A tyrosine stood out from one helix of the target, an ADF-H domain-containing protein from Diptera, beside a cluster of methionines. Together they formed a largely hydrophobic site with charged residues at its rim. The binder was a three-helix minibinder of 69 residues. All structures and shifts in binding described here were computed, and none was measured.

The target sequence was: MGDSKICDISDDVRDELRKFRFRKSTKNSALILKINREKQLLVLDELLDDISVRELQESLPGHQPRYVIYTYKMIHDDSRISYPMCFIFYTPRDSQMELQMMYAYTKSALQREINLTRVYEIRELDELTEEWLKEKLK

The starting binder was: SEQPERRFLELLRLTKSLTPAEYEDVARAYDELADAAAKEPDSDEVVERLFRKQAQAIRELAARHRANQ

Co-folded model of the target and the binder:
Amino acid sequence: MGDSKICDISDDVRDELRKFRFRKSTKNSALILKINREKQLLVLDELLDDISVRELQESLPGHQPRYVIYTYKMIHDDSRISYPMCFIFYTPRDSQMELQMMYAYTKSALQREINLTRVYEIRELDELTEEWLKEKLK
Amino acid sequence: SEQPERRFLELLRLTKSLTPAEYEDVARAYDELADAAAKEPDSDEVVERLFRKQAQAIRELAARHRANQ
């Protein structure tokens, strides 16, 4: 009866987002989230430590959407090192339209929870490359 | 008050067992969701885009159904 979001964010995901956002970064890390359609709930898919962009690409399913929060160890042209954190919205074009709509609609609530400004969309898995990411972060 | 999220969930239920008699009404309802998303200042443009695409896909089902009558 009462009004509700499309998907709730599970307590486990809220805890992992908080830990991921505030930990001291020294390496690449990924937090992968998925929607459980039947429960209308955002849940943890994987938490991956020390993972390259290539390995992240290999960890994503080929035909289902995912949300990814990725910390990238970036070495700048002036040799400065930073750890930008970005939100990658992965919606493969051949995924089910219902899933694409659910992920798009839930994205705003998740963005508010994460409070990240670097938000990127990929529609094909082969777009997710280190070269692409460096260009977005530049 | 009208909640677009609740309306969307109801449309998903209807869409899973959509009949030809429902095609145009359901397509219009997705367009109305797209219109509402377009008016929201914080809404992601992806949301409007996907609702428009779904409406069009259903209208293409309607056209194919008419051609097979």

In the starting model, helices 1 and 3 of the binder met over that tyrosine, target Y105, and the neighbouring M101. Binder F8 and F51 touched both, while helix 2 reached target M101 through Y30. Each mutant was compared with the parent, meaning the best design at that point, and a change was carried forward only where stated.

## Mutant Q3->H

Binder Q3, near the beginning of helix 1, had no steady contact with the target. The prediction gave reason to expect that Q3->H made binding weaker. The mutant could not be placed reliably on the target, and the contacts offered no explanation for the loss.

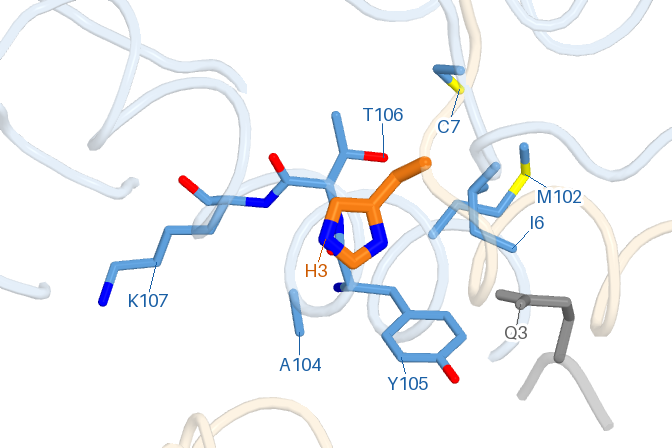
Q3->H is overlaid on the parent's pose, with the old side chain in gray, the new one in orange and target residues, including I6, M102 and Y105, in blue. Dashes in these pictures mark polar contacts in a single prediction; the discussion ignores those that don't recur across predictions.

## Mutant L12->S

Binder L12, in helix 1, rested against target E98 and M102. For L12->S, the computed verdict was worse. No dependable bound arrangement emerged, but a small, polar serine would probably leave bare the methionine surface that leucine had covered.

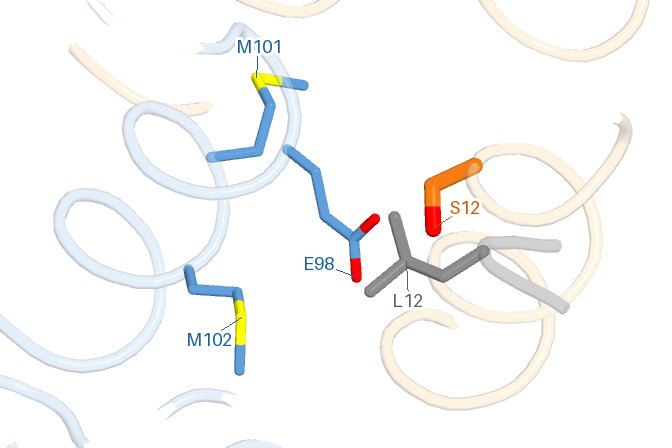
L12->S is shown with target E98, M101 and M102.

## Mutant R6->Y

Binder R6 lay in helix 1 without consistently touching the target. In predicted binding, the R6->Y mutant was impaired. Its placement was uncertain, and no lost contact accounted for the cost of exchanging a positive charge for an aromatic ring.

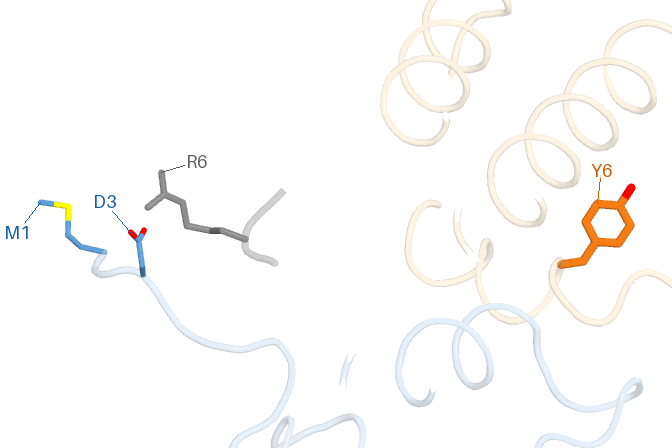
R6->Y is overlaid on the parent's pose with target M1 and D3.

## Mutant L50->M

From helix 3, binder L50 leaned on target Q100 and M101. When L50->M was introduced into the parent, modelled binding declined. The new contacts could not be established. Methionine is also hydrophobic, so the loss may have reflected its greater flexibility and lack of branching.

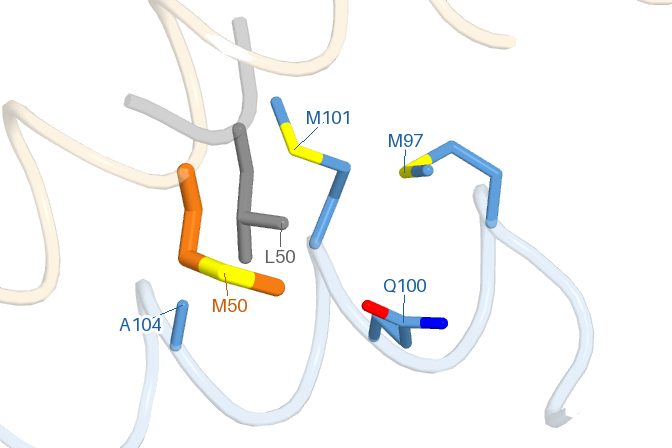
L50->M is shown among target M97, Q100, M101 and A104.

## Mutant F8->Q

Binder F8 projected from helix 1 into the middle of the site, among target I6, M101, M102 and Y105. For the binder carrying F8->Q, association was predicted to be disfavored relative to the parent. The complex was poorly defined. A polar amide was presumably a poor substitute for a phenyl ring in such nonpolar surroundings.

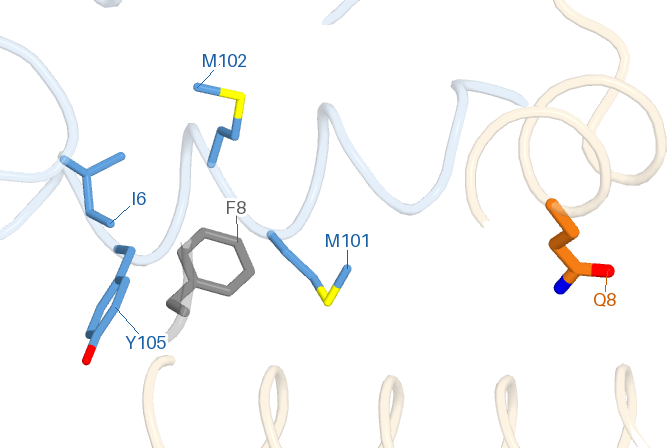
F8->Q is overlaid on the parent's pose among target I6, M101, M102 and Y105.

## Mutant E5->R

Binder E5, in helix 1, lay against target K5, I6 and Y105 and made a backbone hydrogen bond to that tyrosine. There was reason to expect that E5->R made binding stronger, and this mutant became the parent.

The arginine kept the same neighbours and also reached target S4, hydrogen bonding to its backbone, although the bond to Y105 was no longer seen. A long side chain ending in hydrogen-bond donors may have suited this target loop, where backbone carbonyls could act as acceptors. Simple charge pairing was an unlikely reason, since target K5 was itself positive.

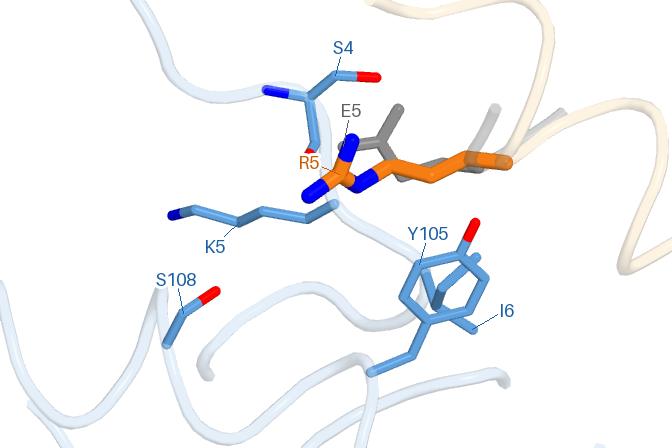
E5->R is shown with target S4, K5, I6 and Y105.

## Mutant L12->M

L12->M put a longer hydrophobic side chain in place of the helix 1 leucine that met target E98 and M102. The prediction called it worse than the parent. The model did not settle on a binding geometry. Together with the serine result, this suggested that the position depended on leucine's shape as well as its nonpolar character.

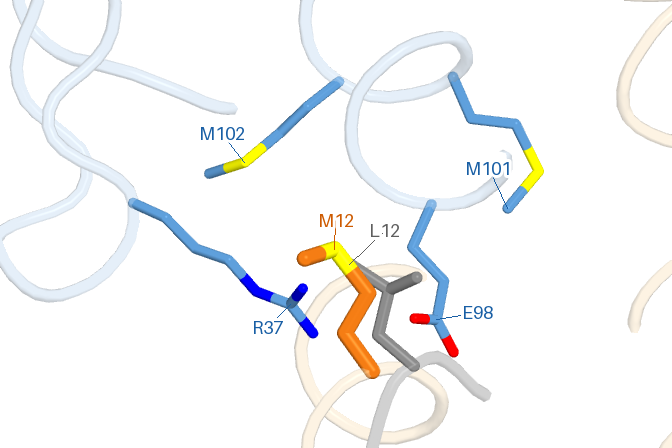
L12->M is shown with target R37, E98, M101 and M102.

## Mutant P4->L

Binder P4, early in helix 1, only grazed target Y105 in the parent. As far as computed binding went, the P4->L mutant was impaired. Its contacts remained unresolved. So slight a touch explained little, though proline often suits the first turn of a helix and may have helped to orient the residues after it.

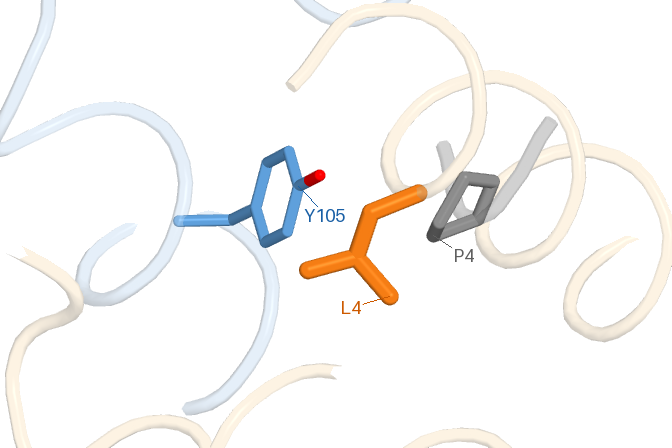
P4->L is shown beside target Y105.

## Mutant F51->W

Binder F51, in helix 3, sat against target M101 and Y105. With F51->W introduced, predicted binding declined sharply. No trustworthy placement was found. The change preserved aromatic character, so the larger indole was probably too bulky for the space that the phenyl ring had filled.

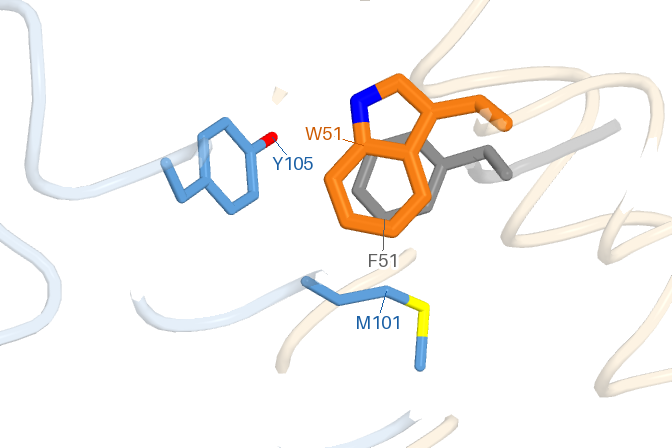
F51->W is overlaid on the parent's pose with target M101 and Y105.

## Mutant K16->R

Binder K16, farther along helix 1, lay near another positive residue, target R37. For the binder carrying K16->R, modelled association was strongly favored over the parent, and the change was carried forward alongside E5->R.

The arginine remained close to target R37 but also formed a salt bridge with target E98. Because the charge was unchanged, the gain probably came from geometry: arginine's longer reach and broad guanidinium group could engage a carboxylate that lysine had missed.

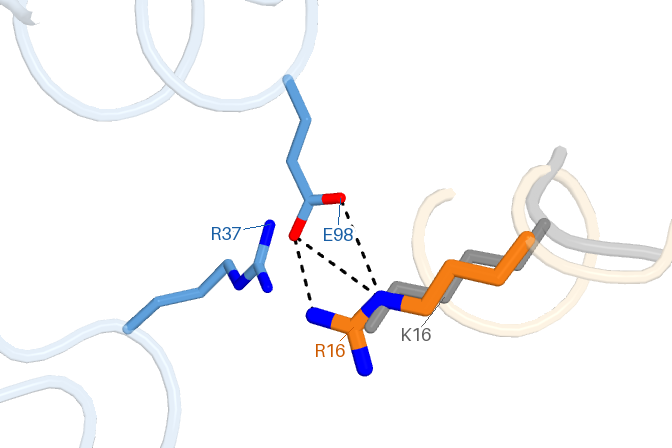
K16->R is shown with target R37 and E98.

## Mutant R5->M

In the new parent, binder R5 lay along target K5 and I6. There was reason to expect that R5->M made binding much weaker. The mutant's position on the target was uncertain. Methionine offers a long nonpolar chain without a charged tip, so the guanidinium probably mattered, even though this parent did not show the hydrogen bond to target S4.

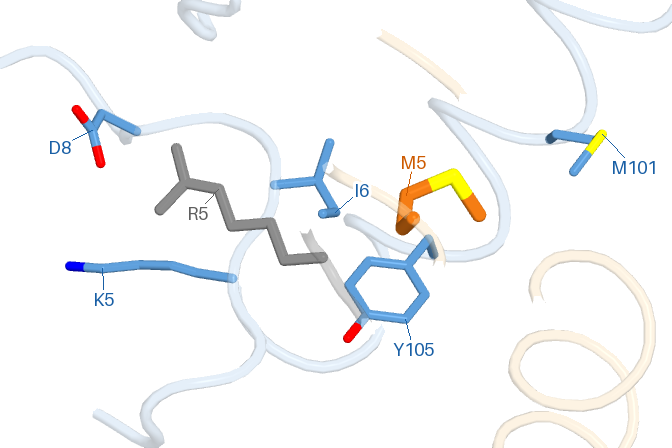
R5->M is shown with target K5, I6, D8 and Y105.

## Mutant Q54->W

Binder Q54, in helix 3, touched target M97 and M101. The computed verdict on Q54->W was far worse. No reliable contacts could be assigned to the tryptophan. Aromatic rings often sit well against methionine, but there may have been too little room here for one so large and rigid.

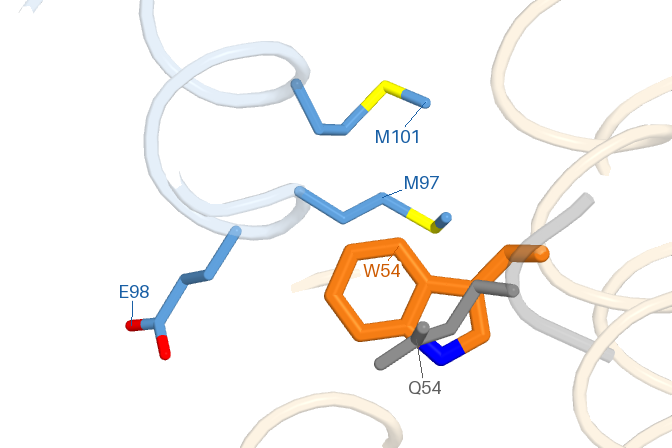
Q54->W is shown with target M97, E98 and M101.

## Mutant L9->F

Binder L9, in helix 1, met Q40 on a target strand. In modelled binding, the L9->F mutant was severely impaired. The bound arrangement was left in doubt, although a flat, larger ring plausibly fitted this edge of the site less well than leucine.

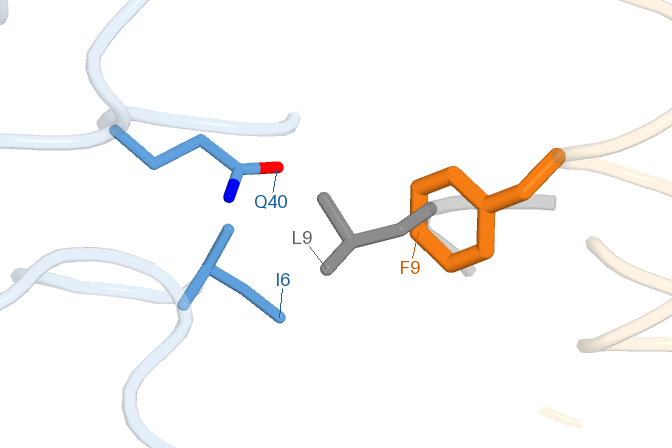
L9->F is overlaid on the parent's pose with target I6 and Q40.

## Mutant F8->M

F8->M placed a flexible hydrophobic chain where the binder's ring had nestled among target I6, M101, M102 and Y105. When it was introduced into the parent, predicted binding fell steeply. The model gave no firm view of the interface. Since neither glutamine nor methionine could stand in for it, the ring's breadth and rigidity probably counted beyond hydrophobicity alone.

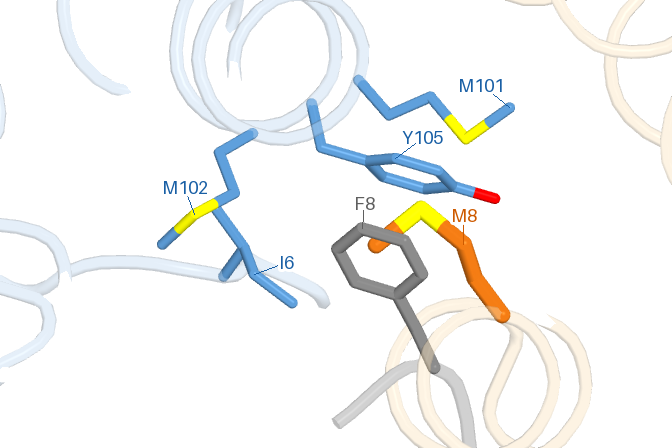
F8->M is shown among target I6, M101, M102 and Y105.

## Mutant A37->Y

Binder A37, in helix 2, made no lasting contact with the target. With A37->Y, association was predicted to be favored over the parent, and the change joined the two arginines in a new parent.

The added tyrosine rested against target Y105, and binder R5 gained a backbone hydrogen bond to the same residue. The ring appeared to span a gap that alanine could not, perhaps also steadying the target tyrosine against helix 1.

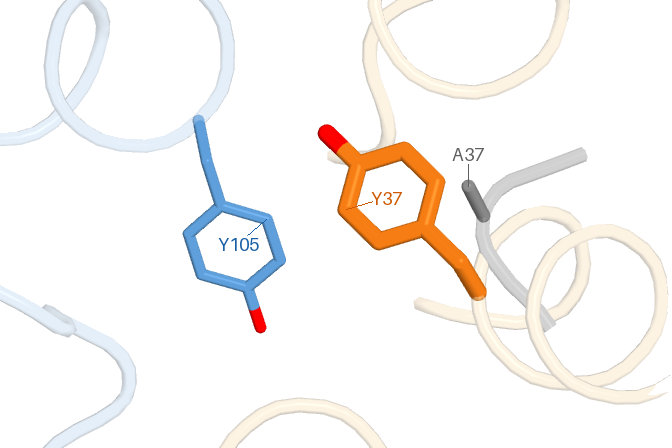
A37->Y is shown beside target Y105.

## Mutant A57->I

Binder A57, in helix 3, had no regular partner on the target. There was reason to expect that A57->I made binding neither stronger nor weaker, and the parent was retained. The isoleucine did reach target M97, but extra contact at this margin of the site apparently added little. Binder R16 also ceased to lie near target R37, with no evident net benefit.

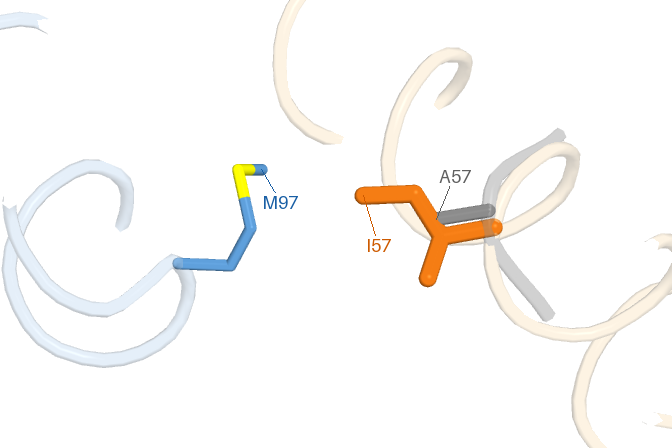
A57->I is shown beside target M97.

## Mutant S1->Y

Binder S1, in the loop at the amino terminus, lightly brushed target S4. The prediction called S1->Y far worse. The mutant could not be positioned with any certainty. A bulky ring might have crowded the target loop, but the original contact did not explain so large a loss.

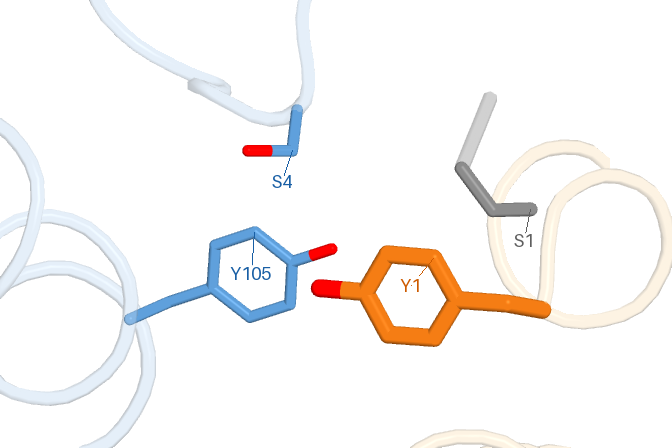
S1->Y is overlaid on the parent's pose with target S4 and Y105.

## Mutant V46->T

Binder V46, in helix 3, made only glancing contact with target A104. In computed binding, the V46->T mutant was essentially unchanged, and the parent stayed in place. Threonine touched the same alanine just as lightly. It resembles valine in shape, and its hydroxyl was probably tolerated because the position was peripheral.

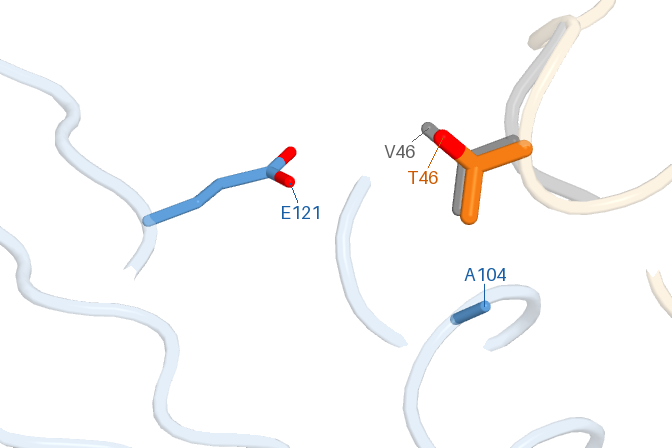
V46->T is shown with target A104 and E121.

## Mutant Y37->I

Binder Y37 linked helix 2 to target Y105. For the binder carrying Y37->I, modelled association was strongly disfavored relative to the parent. Isoleucine still touched the target tyrosine, so contact alone seemed insufficient, and the alanine and isoleucine results both pointed to a preference for the long aromatic side chain. Binder R49 also came near target R123, and repulsion between them may have contributed.

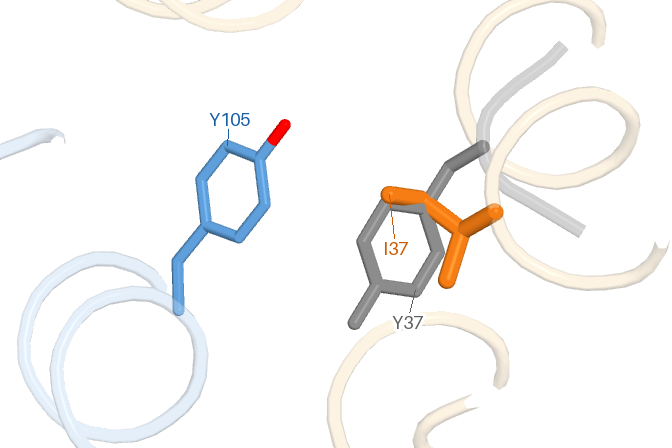
Y37->I is shown beside target Y105.

## The resulting design

The best design overall had this sequence: SEQPRRRFLELLRLTRSLTPAEYEDVARAYDELADAYAKEPDSDEVVERLFRKQAQAIRELAARHRANQ

It combined E5->R, K16->R and A37->Y and was predicted to bind far better than the starting binder. Its interface was modelled with confidence and included a salt bridge from binder D42, in a loop, to target R112.

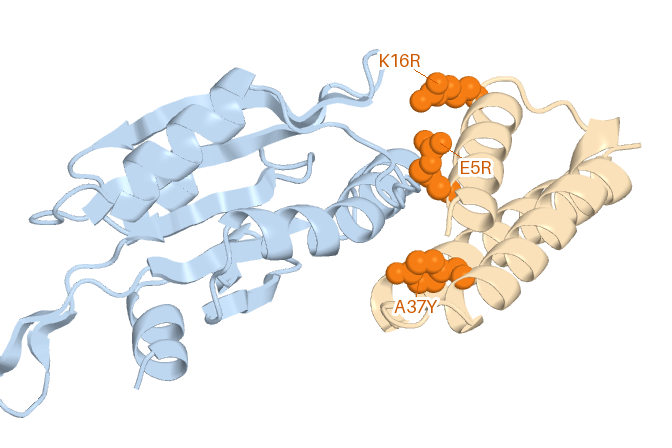
The whole final complex is shown with the target in pale blue, the binder in pale orange and the side chains that differ from the start as orange spheres.

The predictions favored a closely fitted hydrophobic centre over target M101, M102 and Y105. On the binder, this meant phenylalanine at positions 8 and 51, leucine at 9, 12 and 50, and glutamine rather than tryptophan at 54. Binder Y30, V47 and K53 also lined the interface but were not varied. Around this centre, the preferred binder residues were arginine at 5 along the target's amino-terminal loop, arginine at 16 to reach target E98, and tyrosine at 37 against target Y105.

The predictions argued against polar side chains at binder positions 8 and 12, methionine at 5, 8, 12 and 50, larger aromatic groups at 9, 51 and 54, and isoleucine at 37. Binder S1, Q3, P4 and R6 were also better kept than replaced as tried, despite making little or no contact, whereas positions 46 and 57 tolerated their changes without benefit. Overall, the models favored preserving the shapes of the central side chains and surrounding them with long ones matched to specific groups on the target.